# Binder design against Replication protein

The target was Replication protein: MPDNTNTQSESTHISDTFVPEVFGNYVLNQSRKTNRLIASGILTPDPDLGPRLTEPGTKITVPFVNDLYGDPDNWTDTDDIKMNKLSTGKQMGIKSYQAKRFGWTDLSETVSGAPLEQAIATRFVNFWNTADNVHLVKLLQGVMNVDKVHDAKVFDATTVTPSQAQFDARGFLASIGLMGDVDNPTLTRIAVNSATYSMMKAQNLIDTVQPSAGGLPIAIYNGMQIVRDDEIPVDLSDKTKPSTISYIFAPGAVRYSAAMLASDPWYDPNKDGGTRSITQKRISVMHVAGTSVKTDFSPAKSGFPTFDEMADSKTWEVVDGIDTKSIGVVAYKAELDPMFVSGADATGGNNKGTDDSKGAKK

The starting binder was: SEWPLSQEELYEFLEQMYDTVEEYEQQVSGELREQAQDLMQRIQDFIDEIEENGEIDPYSPEFVVLLIDLMFWLHDVEQALANQ

Here is the predicted structure of the unmutated complex.
């Protein structure tokens, strides 16, 4: 390359790729800062995953926490191939590839007083945050239905206590008990949909830390932040007994990283008097610590797993040699009072059919 | 480079963009040239702010709008030059 004089034709190379990269990274950073899943601590950003996202392949090695704490004999025994027994303890995650195009004609709803360009940036940020909500729910549907995980980390009140199957403080306590010995329960979080939240409010679980007399003494907010996630569906297969799942997270349970691969402008002078759009392409990983994608898993289409494949328990397994109880996610399946349920809850915010080749539809 | 850029990286980015827009300004005319002049002034204002105050806010609406305007202007210039 010539020296840095920015000769006439050569200077476009740097500007053409660098400015879109800067904008893409702005959106990525702003998404992280405003993401309620990250802010609450449900998603743990993992800096070791960032450089690996752009490497070839659809699977990604997620560092095993035990091996990272300076058990170098498990990881750094480089003197012997047979110490690839570490590969039996490796966590393999899967990458999600998503794209969204957003155009000027979609800006008729521009917020008051804000420049149109700022509105585009805000809409991309909100879109990617919604995509992360969808991603988390799909991931948990897959992982929590793996037989070993389901048996150890899911409390299903609809089958265990069918006469007391509605969401209540006792079912919550039974569920939190599956988390094991948590050093600081105030660092745990619960994700619920709006129907569950309303039911919790109707039971006074959110607004009190003190029980009624007689010893059912837990407010759901008992040191645990409640995070609303309306991508969690309600099961309406029996309309008289609607049910849903709430998820409880220990710190570091879900590892996260994302990178913006592209943020490309487009202009069509012949459409609608001049239409402008930006296409963003984003890659991410979201991974439940202690689990792994199966070694023989292969995506059915295009090399990247879909959200339906992530939601399939056959995709996942527990990492060899870990205690399944140490997995930091617990699920509480319970019935809801039908008065708090609407048909819209069945679709989990209407994100039906989103997969990794496309962004969340919202 | 990762976001947010350091203030030193922002300064270098802004200087490089100024030079790039200035070079393209010489190759275009009409509205594209007028836009180049507006972009150069807006870039210089941010450079001046870093020189005077030691920093700019890369999350400010004005900076985000500059990024988007640069992105589309560069795209428009490339298309205009390719069609000539």
């Amino acid at each position: 390359m010539p020296d840095n004089t920015n000769t006439q034709s050569e200077s476009t190379h740097i500007s053409d790729t660098f400015v879109p990269e800067v904008f893409g990274n702005y959106v990525l950073n702003q998404s992280r800062k405003t993401n309620r899943l990250i802010a609450s601590g449900i998603l743990t950003p993992d800096p070791d995953l960032g450089p690996r996202l752009t490497e070839p392949g659809t699977k990604i090695t997620v560092p095993f926490v035990n091996d990272l704490y300076g058990d170098p004999d498990n990881w750094t025994d480089t003197d012997d191939i047979k110490m690839n027994k570490l590969s039996t303890g490796k966590q393999m995650g899967i990458k999600s590839y998503q794209a969204k195009r957003f155009g000027w004609t979609d800006l008729s709803e521009t917020v008051s007083g804000a420049p149109l360009e700022q509105a585009i940036a805000t809409r991309f940020v909100n879109f990617w945050n919604t995509a992360d909500n969808v991603h988390l729910v799909k991931l948990l549907q897959g992982v929590m239905n793996v037989d070993k995980v389901h048996d150890a980390k899911v409390f299903d009140a609809t089958t265990v206590t069918p006469s007391q199957a509605q969401f209540d403080a006792r079912g919550f306590l039974a569920s939190i008990g599956l988390m094991g010995d948590v050093d600081n329960p105030t660092l745990t979080r619960i994700a619920v949909n709006s129907a569950t939240y309303s039911m919790m409010k109707a039971q006074n679980l959110i607004d009190t830390v003190q029980p009624s007399a007689g010893g059912l003494p837990i407010a759901i907010y008992n040191g645990m932040q409640i995070v609303r996630d309306d991508e969690i569906p309600v099961d309406l297969s029996d309309k008289t007994k609607p049910s849903t799942i709430s998820y409880i997270f220990a710190p570091g349970a879900v590892r996260y990283s994302a990178a913006m691969l592209a943020s490309d402008p487009w202009y069509d002078p012949n459409k609608d008097g001049g239409t402008r759009s930006i296409t963003q392409k984003r890659i991410s990983v979201m991974h439940v610590a202690g689990t792994s994608v199966k070694t023989d898993f292969s995506p059915a289409k295009s090399g990247f797993p879909t959200f339906d494949e992530m939601a399939d328990s056959k995709t996942w397994e527990v990492v060899d040699g870990i205690d399944t109880k140490s997995i930091g996610v617990v699920a509480y399946k319970a019935e809801l009072d039908p008065m708090f349920v609407s048909g819209a809850d069945a679709t989990g915010g209407n994100n039906k059919g989103t997969d990794d080749s496309k962004g969340a539809k919202k | 480079s990762e976001w947010p850029l350091s203030q030193e990286e922002l300064y270098e980015f802004l200087e490089q963009m100024y030079d790039t827009v200035e070079e393209y300004e010489q190759q275009v005319s009409g509205e594209l040239r007028e836009q180049a002049q507006d972009l150069m002034q807006r870039i210089q204002d941010f450079i001046d702010e870093i020189e005077e105050n030691g920093e700019i806010d890369p999350y400010s609406p004005e900076f985000v709008v500059l990024l988007i305007d640069l992105m589309f202007w560069l795209h428009d210039v490339e298309q205009a030059l390719a069609n000539q």

All structures and outcomes here were computed, with each edit's effect inferred from a modelled interface rather than measured.

## Helix 3 and its surroundings

In round 1, the complex with the binder's F72->G variant was predicted to hold far less tightly than the starting one. F72, on helix 3, had rested against target P265, R276, S277 and I278, and without it no reliable pose emerged. Glycine leaves that surface uncovered and also destabilizes helices, so either effect could have contributed. The starting sequence remained the working design.

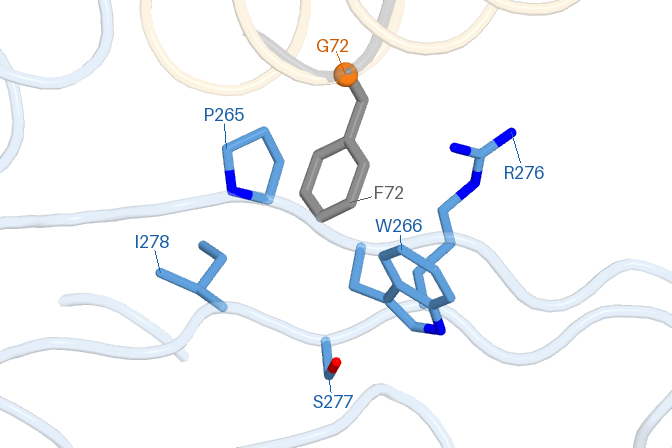
F72->G is laid onto the earlier pose near target P265, R276 and I278, with the old side chain gray, the new residue orange and the target's residues blue. Throughout, dashed lines are the polar contacts of just the one model drawn; the text goes by what most predictions agree on, which may be fewer bonds.

After L74->I in round 2, predicted affinity stayed about level with the working design. Leucine had touched target V19, while isoleucine also reached target I14 and T17. The broader contact brought no clear benefit, and the edit was not kept.

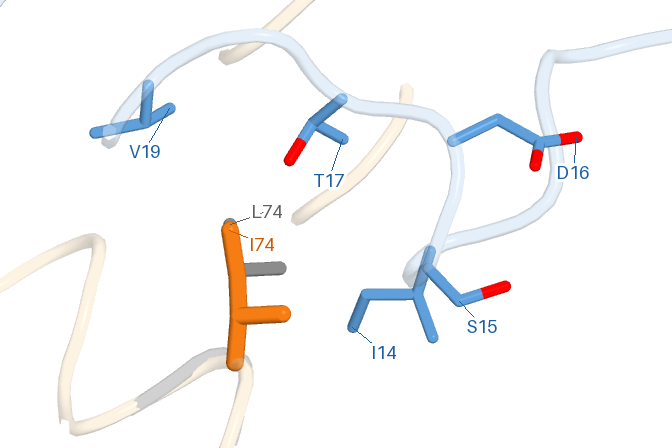
L74->I is shown with target I14, T17 and V19.

What V64->E and M71->E did in round 3 was sharply reduce predicted binding. On helix 3, V64 had lain against target Y26, and M71 against target V19, P20, F23, P265 and I278. The variant could not be placed with confidence and was dropped. Burying carboxylates against such nonpolar surfaces is costly, a likely explanation, although neither edit was tested alone.

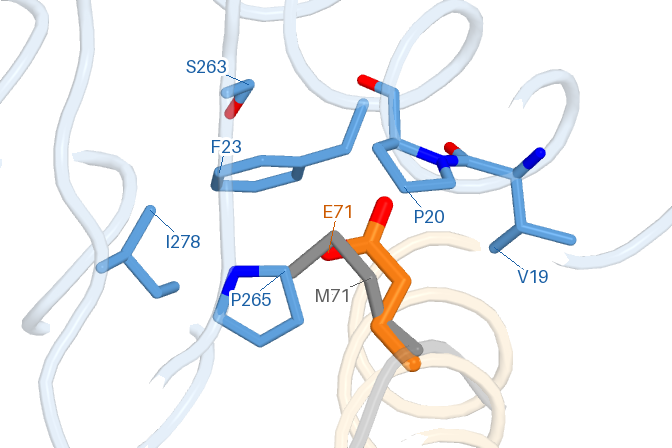
M71->E is laid onto the earlier pose among target V19, P20, F23, P265 and I278.

Round 4 brought L70->R and E78->Q: a far worse predicted binder, also dropped. L70 had only grazed target V19, and E78 had sat near the like charge of target D16. Removing that repulsion might have helped, but no dependable pose remained. Arginine may have disrupted nonpolar packing around position 70, though the contacts did not establish this.

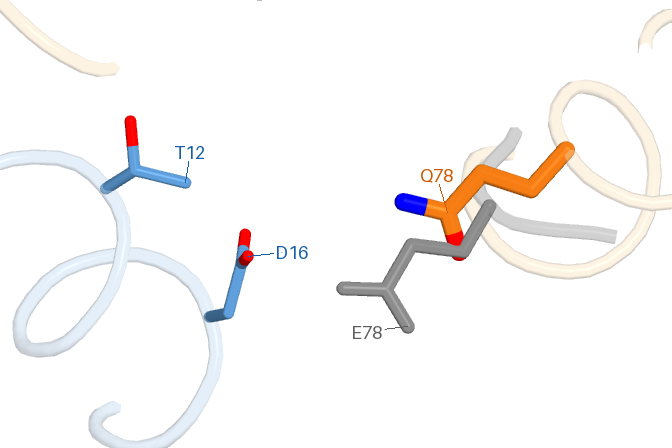
E78->Q is shown with target T12 and D16.

In round 5, the V65->N variant was expected to bind about as tightly as the working design, which stayed in place. Valine had contacted target P115 and E117, whereas asparagine only brushed target Q118. Those valine contacts apparently contributed little.

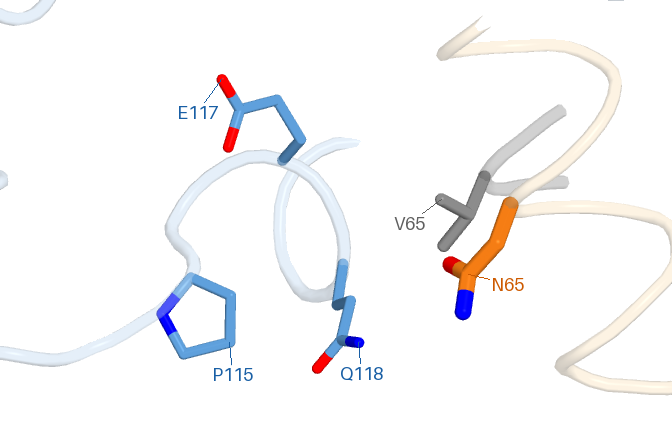
V65->N is shown with target P115, E117 and Q118.

After I68->R and D69->E in round 6, the binder showed a loss in predicted affinity, and both edits were discarded. I68 had packed against target F23 and E117, with binder D69 close to the latter's negative charge. The new pose was too uncertain to read. Arginine plausibly suited the aromatic neighbor poorly, while glutamate preserved the charge conflict.

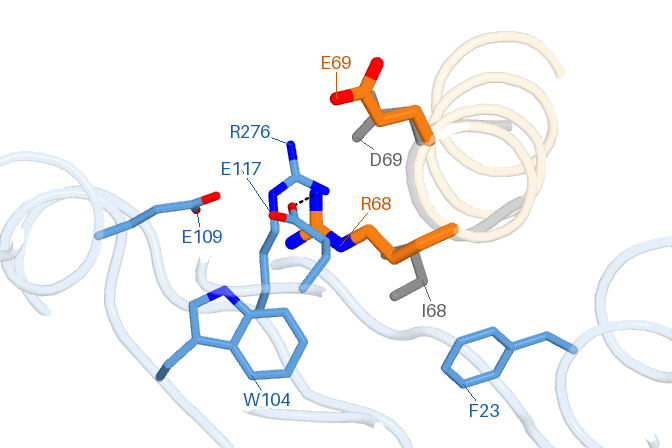
I68->R and D69->E are shown with target F23, W104, E117 and R276.

## The N-terminal loop and helix 1

What W3->Y and Q16->R did in round 7 was greatly boost predicted binding, and this variant became the working design. In the binder's N-terminal loop, tyrosine preserved tryptophan's packing against target V22, N25, Y26 and N29, including the backbone hydrogen bond to N29. On helix 1, glutamine's faint contacts with target N6 and I14 gave way to arginine's faint contact with target T17.

Binder M17 and L74 also gained contact with target T17, and binder E78 no longer lay near target D16. That repacking and charge relief may have helped, but neither edit could be credited separately.

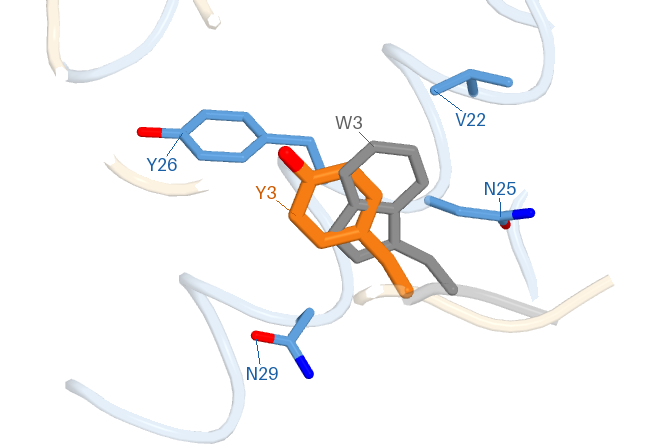
W3->Y is shown with target V22, N25, Y26 and N29.

Round 8 tried Y3->F and R16->E: a much weaker binder in the prediction, and one not retained. Phenylalanine kept only the contact with target Y26, losing the backbone bond to N29, while glutamate grazed target I14. The pose shifted, and binder S1 lost its bond to target N25. Tyrosine's hydroxyl may have helped seat the loop indirectly, but the charge reversal at position 16 could also have mattered.

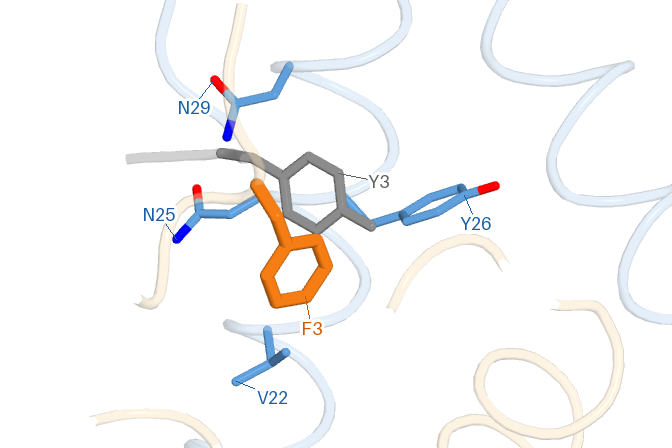
Y3->F is shown with target V22, N25, Y26 and N29.

## Contacts along helices 1 and 3

In round 9, the L74->I variant was predicted to bind more tightly than the working design, and replaced it. Leucine had by now been touching only target T17, and isoleucine added target I14 and V19. Binder T20, L70 and V77 gained contacts on the same patch. This edit had been neutral in round 2, so its value apparently depended on the surroundings established in round 7.

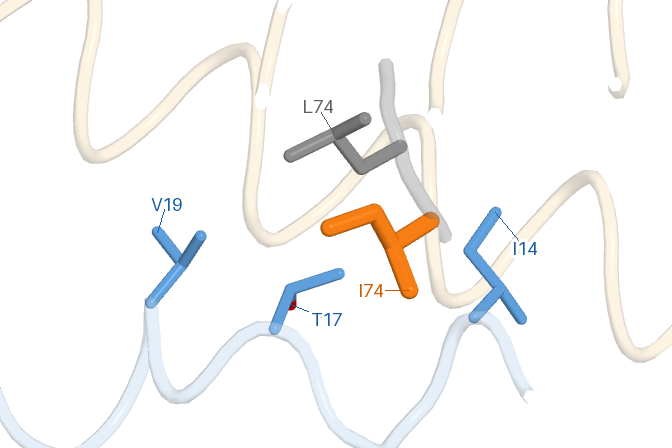
L74->I is shown with target I14, T17 and V19.

After V64->S and Q79->R in round 10, computed affinity fell, and the pair was rejected. Serine still touched target Y26 but offered less nonpolar surface, and binder Y59 lost its packing against that ring. Near the end of helix 3, arginine gave up glutamine's hydrogen bond to the backbone of target Y267 and barely reached that residue. Either change could have contributed.

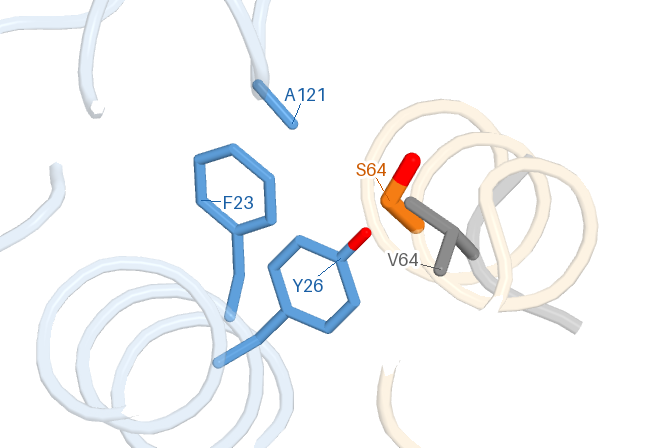
V64->S is shown with target F23, Y26 and A121.

What Y11->N and H75->Y did in round 11 was leave predicted binding roughly as it was, so neither was adopted. Position 11 on helix 1 made no lasting target contact with either residue. Tyrosine at 75 kept histidine's packing on target P265 and W266, adding packing and a backbone hydrogen bond at Y267. Meanwhile, binder Y59 lost a bond to target K33, possibly offsetting the gain.

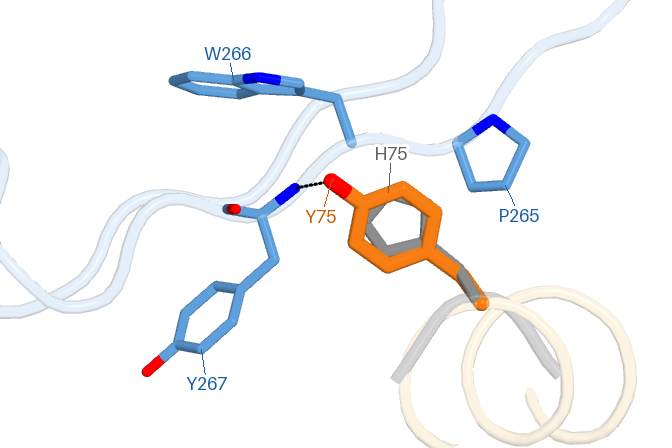
H75->Y is shown with target P265, W266 and Y267.

Round 12 combined M17->A and Q79->R: a better predicted binder, carried forward as the working design. Methionine had contacted target T17 and V19, whereas alanine met target F18. Binder F13 regained contact with F18, and binder L5 reached target V22, suggesting that the smaller side chain let this region settle differently.

Arginine again lost the bond to target Y267, only skimming it and P269. Having appeared in both a loss and a gain, Q79->R had no clear effect of its own.

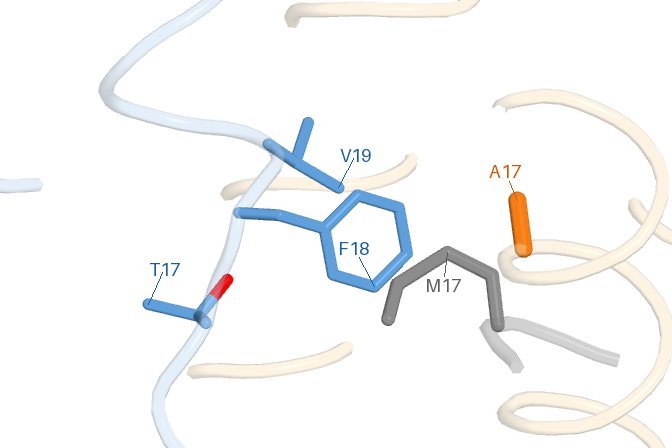
M17->A is shown with target T17, F18 and V19.

In round 13, the variant with Y24->F and P61->K bound about as tightly as the working design in the model, and was set aside. Position 24 on helix 1 exchanged a light touch on target S15 for packing on I14. At position 61 on helix 3, proline and lysine alike scarcely met target Q118. Both sites seemed peripheral.

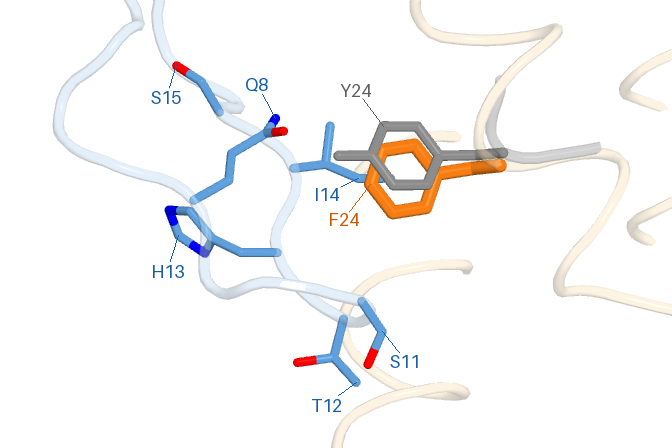
Y24->F is shown with target T12, I14 and S15.

## Around target Y26 and the strands

After Y3->F and D76->V in round 14, the binder lost predicted affinity, and the working design stood. As in round 8, phenylalanine held only target Y26. Valine on helix 3 touched target Y267 but gave up aspartate's salt bridge with target R276. The repeated loss of loop contacts argued for tyrosine at position 3, although the missing salt bridge may have shared the blame.

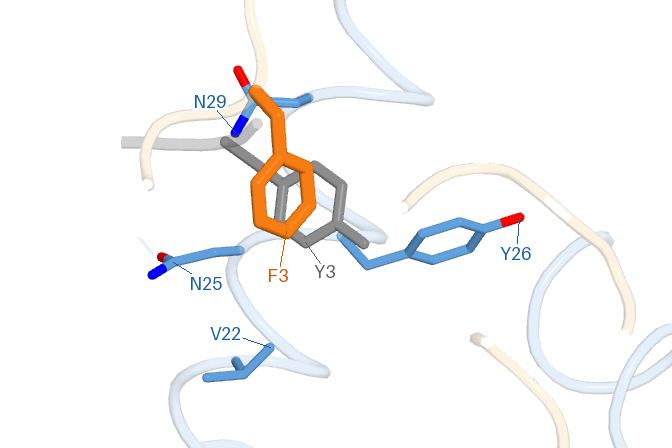
Y3->F is shown with target V22, N25, Y26 and N29.

What Y59->Q and M71->F did in round 15 was weaken predicted binding severely, so neither was kept. In the loop before helix 3, glutamine hydrogen-bonded to target Q30 but lacked tyrosine's packing on Y26 and Q30 and its bond to N29. Phenylalanine at 71 retained target P20, P265 and I278 but traded F23 for D264. Its rigid ring may have fitted less well than flexible methionine, though the edits were not separated.

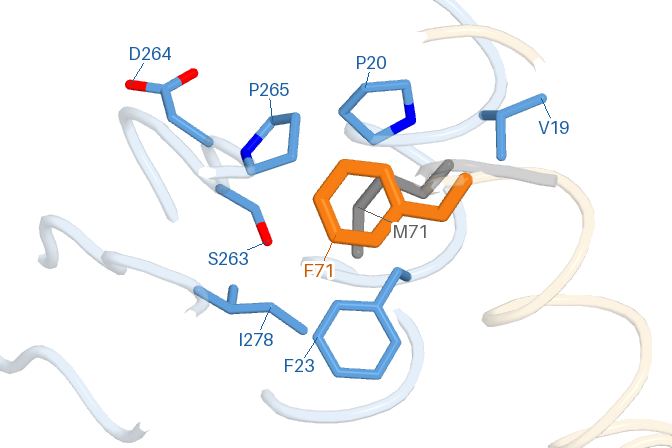
M71->F is shown with target P20, F23, D264, P265 and I278.

Round 16 paired F13->M and V64->F: a far poorer binder by prediction, likewise discarded. Methionine on helix 1 kept target V22 but lost F18 and V19. Phenylalanine at 64 extended beyond target Y26 to F23, E117, Q118 and A121, yet the pose shifted and binder Y3 lost target V22 and Y26. The larger ring may have wedged the partners out of register, or the loss of F13 may have loosened their fit.

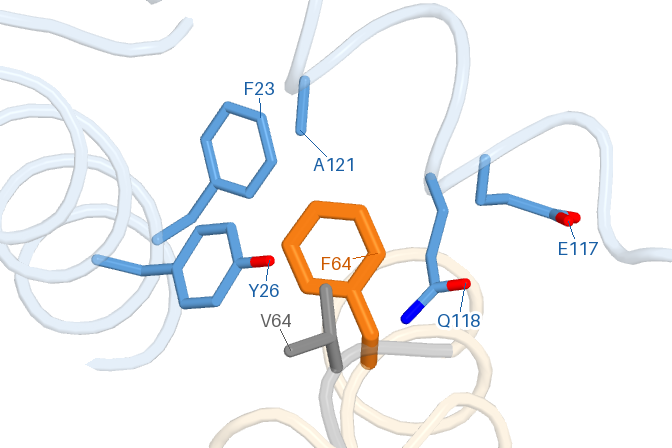
V64->F is shown with target F23, Y26, E117, Q118 and A121.

## The whole interface

The best design came from round 12 and carried W3->Y, Q16->R, M17->A, L74->I and Q79->R. It had a confidently modelled interface and was predicted to bind far better than the start.

Its sequence was: SEYPLSQEELYEFLERAYDTVEEYEQQVSGELREQAQDLMQRIQDFIDEIEENGEIDPYSPEFVVLLIDLMFWIHDVERALANQ

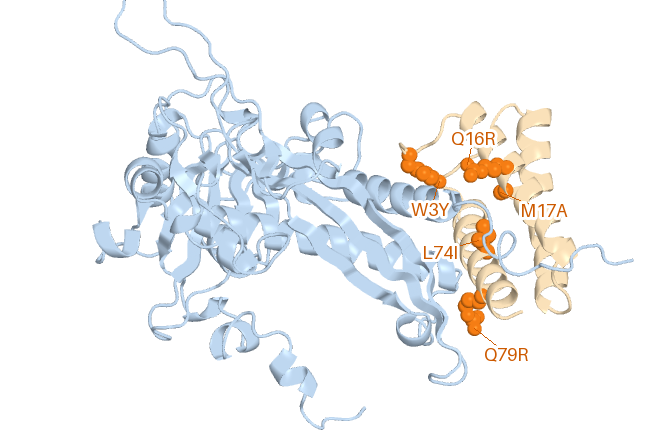
The final complex is shown with the target pale blue, the binder pale orange and the side chains that differ from the start as orange spheres.

The predictions favored a largely nonpolar face against the target helix spanning F18 to Q30. On the binder, this meant tyrosines at 3 and 59 for packing and hydrogen bonding, aromatic F13 beside small A17, and compact V64 against target Y26. Toward target F23 and the strands, they favored hydrophobic I68, flexible M71 and aromatic F72, with acidic D76 facing target R276. Isoleucine at 74 helped only in the later background, while binder positions 11, 24, 61, 65 and 75 tolerated the edits tried.

The predictions disfavored glycine at 72 and, with the caution that these edits came in pairs, phenylalanine at 3, new charges at 64, 68, 70 or 71, and bulky rings at 64 or 71. Extra contacts alone were a poor guide, and preserving the fit around target V22, F23, Y26 and P265 appeared to matter more.